# Mutations in a nanobody against ribosomal protein uS15

The target was bacterial small ribosomal subunit protein uS15.

Target sequence: MALEKEEKSQIINNYQLHETDTGSPEVQVALLTERINQLIEHLRVHIHDHHSRRGLLKLVGRRRRLLNYLQSKDRERYRKVINSLGLRR

Starting nanobody, numbered sequentially along the chain: QVQLQESGGGLVAAGGSLRLSCAASGNLSSFASLGWYRQAPGKERELVASIRPTGVTRYADSVKGRFTISRDNAKNTVYLAMASLKPEDTAVYYCAARLKGDVYDTGPGTLGTSYWGQGTQVTVSS

A model of the two together, with the target as the first chain:
């Protein structure tokens, strides 16, 4: 499920490290997390949509890889982003 | 086990306002998402609004600009402020919550544990 332009911009502004940061691990994880949230909300009422469920699992895997990378580079940034997004280790 | 209790529904004239409340038995910080769904007679349940721990909100197109979701962590309560109500908004409104999931969970637990309230009726007269 793709994000709307305004949603994407709001997330980038909230998680960017600097005004020009649009590609950091934090921004990428935040964007993936909102896409994941929207798919979960869809699946909550469309419980037999196996295509969307498969897409959800792919996004979760991509987010996990980014978070593993961030954790290896900077544990403090990792902890801040997971707490901010409502994720648990 | 989380319990959700809705309140604030009722009968209101078109153009009127209502505020729905949803009290949670758990700490709101435990939730990855909180929201309101609605189901009109003969229709599928649909998302109305949701809010993330970050404060990011999402609204159905049909309610944008008229409804506002908010949360009060101290009271463990989520609100839906409904303005400019239309007969089409008539439905049972359900509070829903999803617990935070494990970052590394890629199986069935990825959807997280979900809880629903019993629902509150909102009726908008023409």

All structures, and every verdict on whether a mutation helped, harmed or preserved binding, were computed rather than measured.

## Round 1: R52M, T54L and R58Y

In the nanobody's CDR2, R52 formed salt bridges with target E34 and E41, T54 touched target Y15 and L85, and R58 touched target Q38 and paired with E41. Replacing all three reduced predicted binding, and the start remained the running best. M52 and Y58 both lay against target Q38 and E41, while L54 met I11 and E34. Losing the arginine salt bridges was a likely cause, although the mutations were not separated.

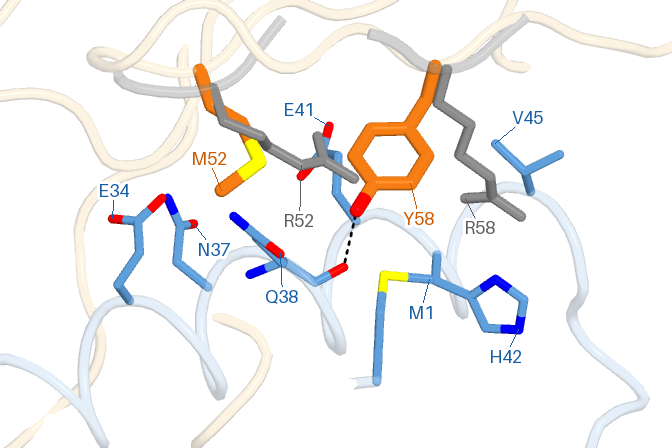
R58Y and R52M near target E34, Q38 and E41, with the old binder overlaid on the new pose, old side chains in gray, new ones in orange and target residues in blue. Only one of the repeated predictions is pictured each time, with dashes for its possible hydrogen bonds; the discussion ignores those that don't recur across predictions.

## Round 2: T54R

T54, beside target Y15 and L85, became arginine. Predicted binding was essentially unchanged, and threonine stayed. R54 touched target Y15 and S84 and hydrogen-bonded to the N14 backbone, apparently an even trade.

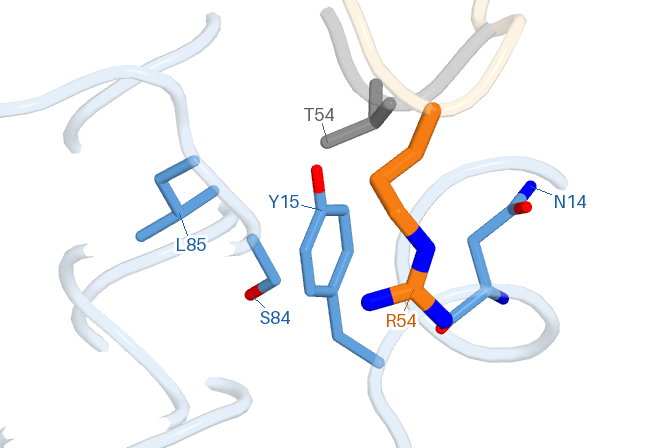
T54R with target N14, Y15, S84 and L85.

## Round 3: R52M

Methionine replaced R52, which touched target N37 and bridged E34 and E41. This variant scored far below the running best and was dropped. It could not be placed reliably on the target, plausibly because a neutral side chain cannot pair with the glutamates. Why the same mutation did less harm within round 1's combination was unclear.

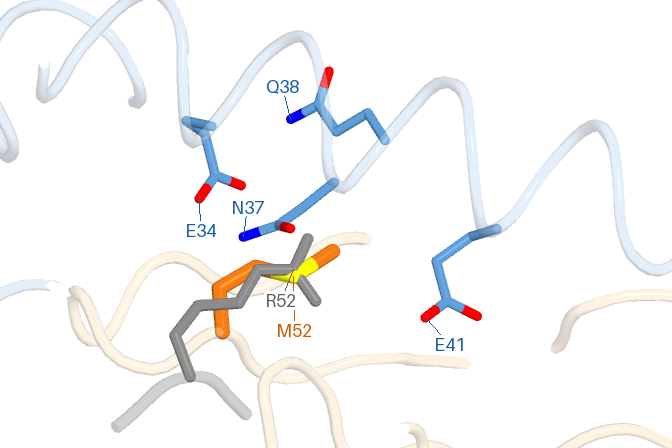
R52M with target E34, N37, Q38 and E41.

## Round 4: K100I

K100 in CDR3, resting against G86 and R88 in the target's C-terminal tail, became isoleucine. The mutation was predicted to impair binding and was not kept. I100 touched target R88 but lost G86, suggesting that a shorter, branched hydrophobic side chain fitted this loop less well.

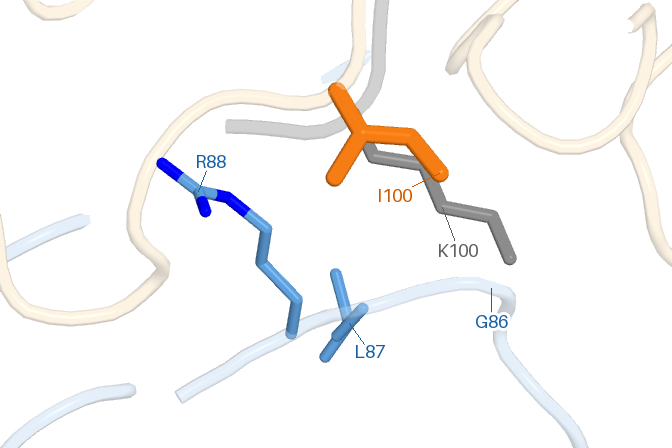
K100I with target G86, L87 and R88.

## Round 5: S50R

Arginine replaced S50 in CDR2, a hydrogen-bond partner of target E41. The design ranked lower, so serine stayed. Its modelled position on the target was uncertain. Despite its complementary charge, another arginine may have crowded a site already occupied by the nanobody's R52 and R58.

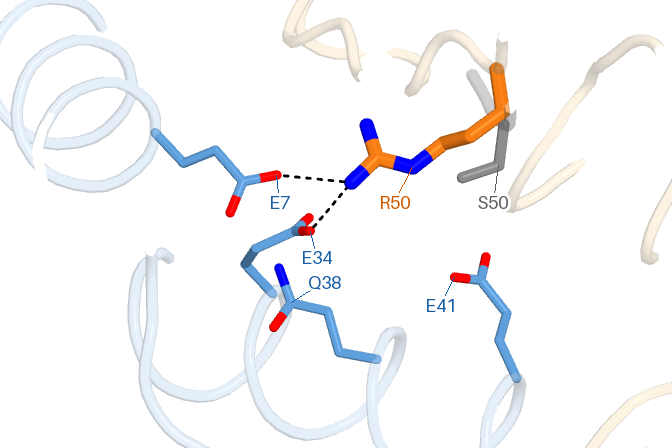
S50R with target E7, E34, Q38 and E41.

## Round 6: R58M

R58, which touched target Q38 and formed a salt bridge with E41, became methionine. Predicted binding was greatly reduced, and the start remained the running best. No dependable binding arrangement emerged. As at position 52, a long side chain without the charge seemed insufficient.

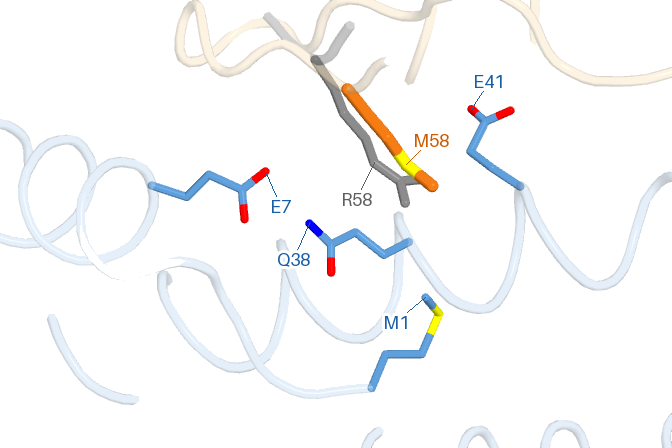
R58M with target M1, E7, Q38 and E41.

## Round 7: G101Q

Glutamine replaced G101 in CDR3, whose backbone hydrogen-bonded to that of target R88. Predicted binding improved, making this the running best. Q101 kept that bond without adding a contact. Elsewhere, the backbone of nanobody L111 gained a hydrogen bond to target R44, and nanobody V103 lost its packing against target R88. The contacts offered no clear explanation, though replacing a flexible glycine may have steadied the loop.

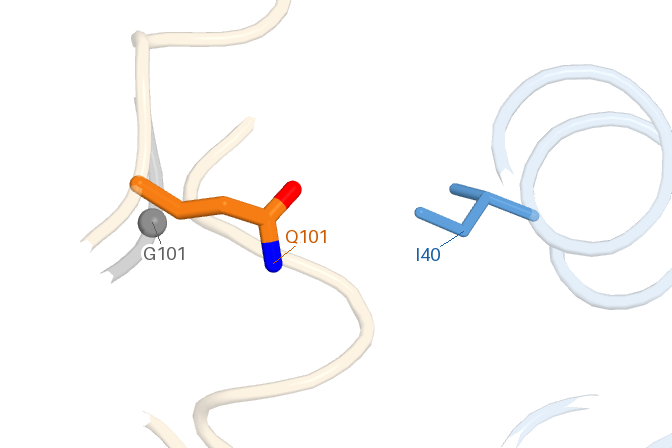
G101Q with target I40.

## Round 8: T54Y, V103A and Y104L

Before these mutations, T54 touched target Y15 and L85. In CDR3, V103 met target L67 and L87 and bonded to the R88 backbone, while Y104 touched target R64 and hydrogen-bonded to N68. The combination scored above the running best, and all three were carried forward.

Y54 kept threonine's partners, reached target T33, and hydrogen-bonded to E34 and N37. A103 retained the backbone bond and sat against target I82 and L87, while L104 met target R64 and L67. Tyrosine's reach at 54 or a better hydrophobic fit in CDR3 could have helped, but no single mutation could be credited.

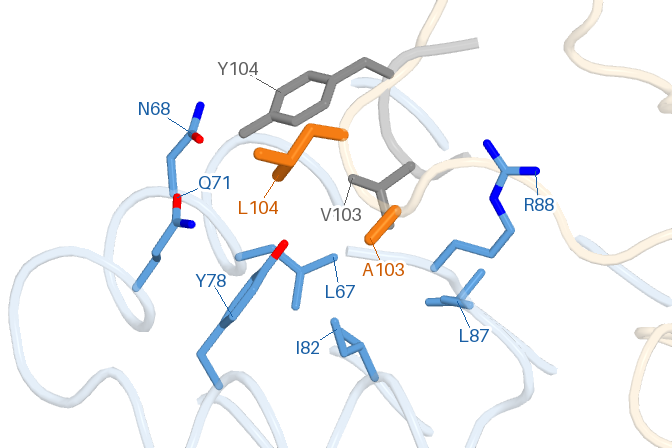
V103A and Y104L with target L67, N68, I82, L87 and R88.

## Round 9: R52M, L104Y and T110S

This round altered R52, paired with target E34 and E41; L104, against target R64 and L67; and T110 in CDR3, against target L56, L57 and V60. The set was predicted to be severely damaging and was discarded.

M52 kept only target N37, and S110 made no lasting contact. Y104 made extensive contacts, including hydrogen bonds to target N68, Q71 and Y78, without rescuing the design. Given round 3, the lost salt bridges were a likely cause, though the other mutations may have contributed.

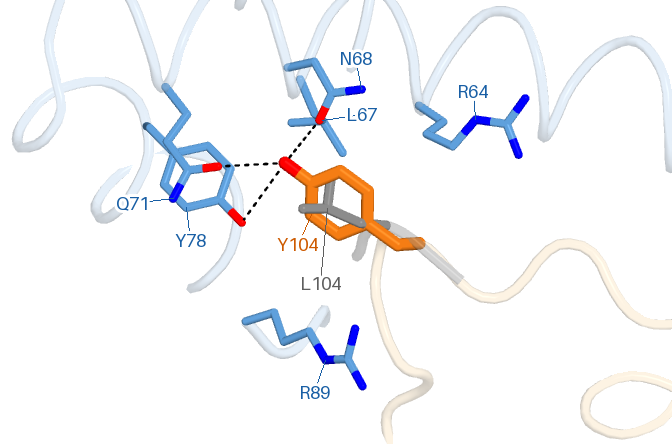
L104Y with target R64, L67, N68, Q71, Y78 and R89.

## Round 10: R58M, K100R and Q101G

Beforehand, R58 paired with target E41, K100 touched target G86 and R88, and Q101 bonded to the target R88 backbone. The triple mutant ranked far lower and was set aside. Its placement was too uncertain to assign contacts. It repeated the harmful R58M and undid the helpful G101Q, which probably explained the drop and left K100R's effect unknown.

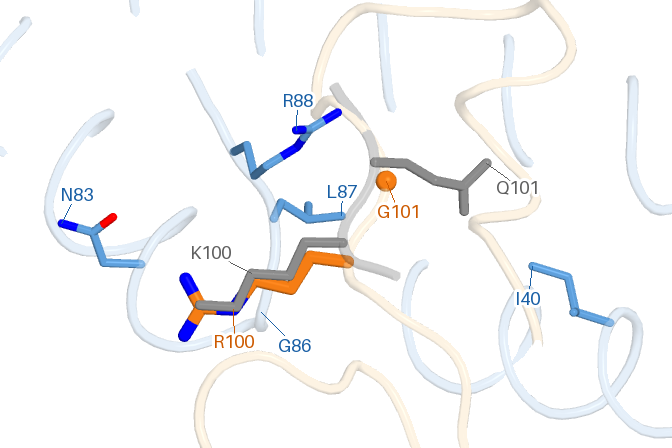
K100R and Q101G with target I40, N83, G86, L87 and R88.

## Round 11: K100R

Only K100, next to target G86 and R88, was mutated here. Arginine was predicted to be tolerated, leaving the running best as it was. R100 kept target G86 and exchanged the R88 contact for a hydrogen bond to the L87 backbone. Either long, basic side chain seemed to suit the tail.

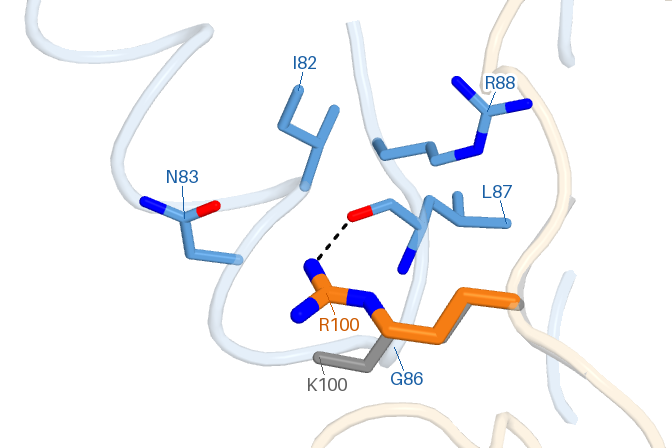
K100R with target I82, N83, G86, L87 and R88.

## Round 12: S114W

Tryptophan replaced S114 in CDR3, which touched and hydrogen-bonded to target R44. The mutation was predicted to be advantageous and joined the running best. W114 gave up the hydrogen bond but lay against both target I40 and R44. Its broad ring probably covered the isoleucine and the arginine's long side chain better than serine could.

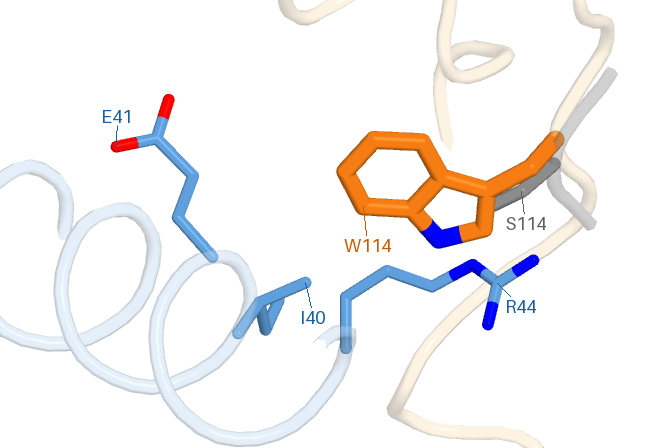
S114W with target I40, E41 and R44.

## Round 13: T106V

T106 in CDR3, in contact with target V60 and R64, became valine. The design ranked about level with the running best and was not adopted. V106 retained only target R64. The two side chains have similar shapes, so threonine's hydroxyl probably contributed little.

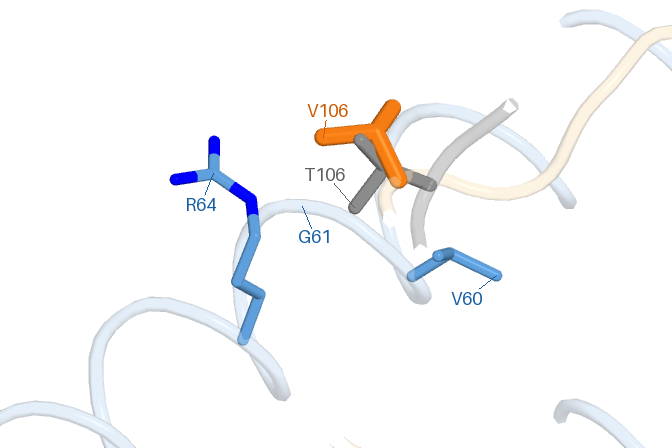
T106V with target V60, G61 and R64.

## Round 14: K100R

With W114 now present, arginine again replaced K100, which still touched target G86 and R88. Predicted binding was about the same, and lysine stayed. R100 kept both contacts and added hydrogen bonds with target N83, L87 and R88. Such bonds may merely have replaced those otherwise made with water.

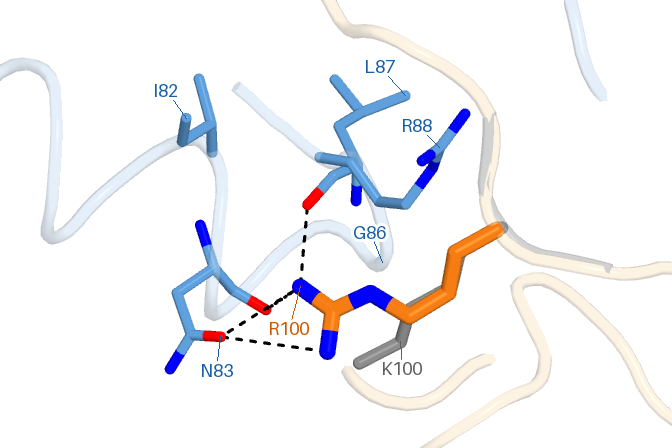
K100R beside target I82, N83, G86, L87 and R88.

## Round 15: Y54K, K100R and T106V

Y54 had touched target Y15, T33 and L85 and hydrogen-bonded to E34 and N37. K100 had met target G86 and R88, and T106 target V60 and R64. Together, the mutations left predicted binding essentially unchanged, and none was kept.

K54 contacted target Y15, S84 and the N14 backbone, R100 bonded to the target N83 and L87 backbones, and V106 kept threonine's partners. This suggested that Y54's hydrogen bonds were dispensable, at least in this combination.

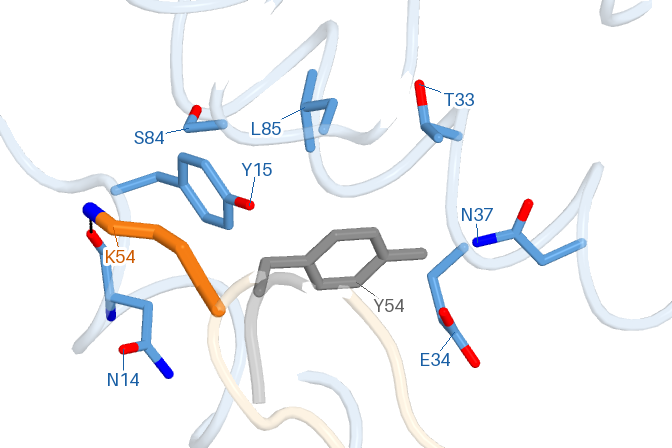
Y54K with target N14, Y15, T33, E34, N37, S84 and L85.

## Round 16: L99E

Glutamate replaced L99, a CDR3 residue with no persistent target contact. It was predicted to be tolerated but was not carried forward. E99 also stayed clear of the target, which probably explained why its charge mattered so little.

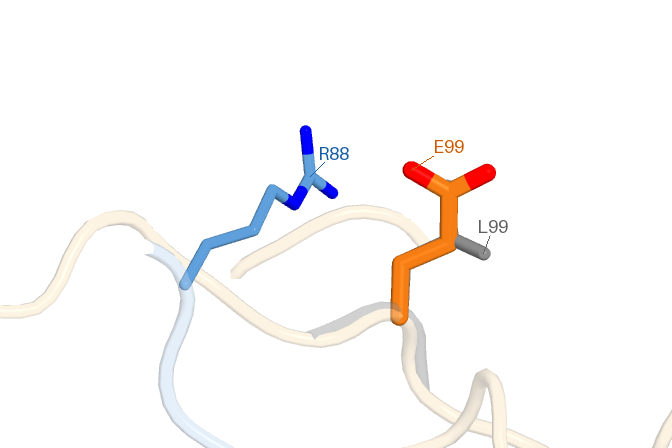
L99E with target R88.

## Round 17: T57I

T57 in CDR2, which only grazed target E7, became isoleucine. The variant scored on a par with the running best, so threonine remained. I57 likewise just brushed target E7 and was presumably too peripheral to matter.

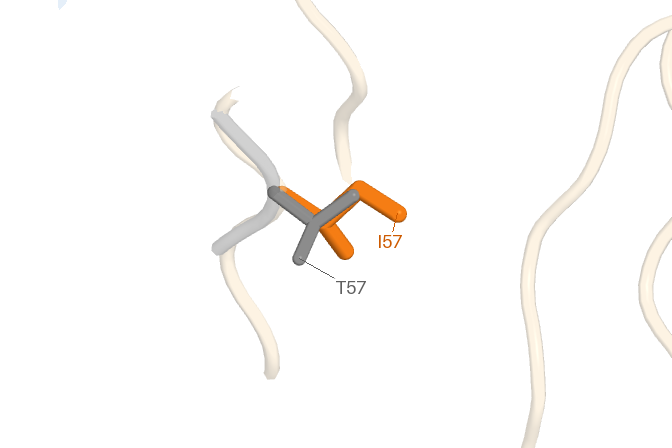
T57I, with no target residue near enough to be drawn.

## The design with T54Y, G101Q, V103A, Y104L and S114W

The overall best came from round 12. It ranked far higher than the start, and its interface was predicted with confidence.

Final sequence: QVQLQESGGGLVAAGGSLRLSCAASGNLSSFASLGWYRQAPGKERELVASIRPYGVTRYADSVKGRFTISRDNAKNTVYLAMASLKPEDTAVYYCAARLKQDALDTGPGTLGTWYWGQGTQVTVSS

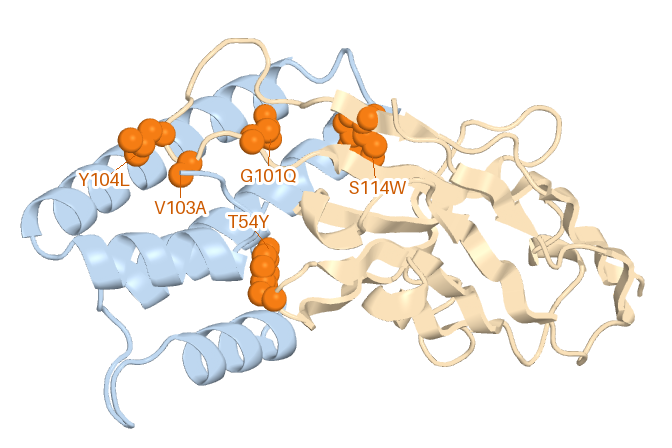
The whole final complex, with the target in pale blue, the nanobody in pale orange and side chains that differ from the start as orange spheres.

The predictions most clearly favored arginines at nanobody positions 52 and 58, facing the acidic patch of target E34 and E41, with a small hydrogen-bonding serine at 50. Position 54 was more permissive, accepting aromatic or basic side chains.

Along the target's tail, they favored lysine or arginine at nanobody position 100 and glutamine over glycine at 101, with backbone bonds from 101 and 103 to target R88. On the helices, they favored tryptophan at 114 over target I40 and R44. Alanine at 103 and leucine at 104 supplied hydrophobic contact with target I82, L87 and L67, although their benefit was seen only together with T54Y.

The changes to avoid, by these predictions, were removing the charge at 52 or 58, placing arginine at 50, and using isoleucine at 100. Extra hydrogen bonds alone did not reliably improve predicted binding.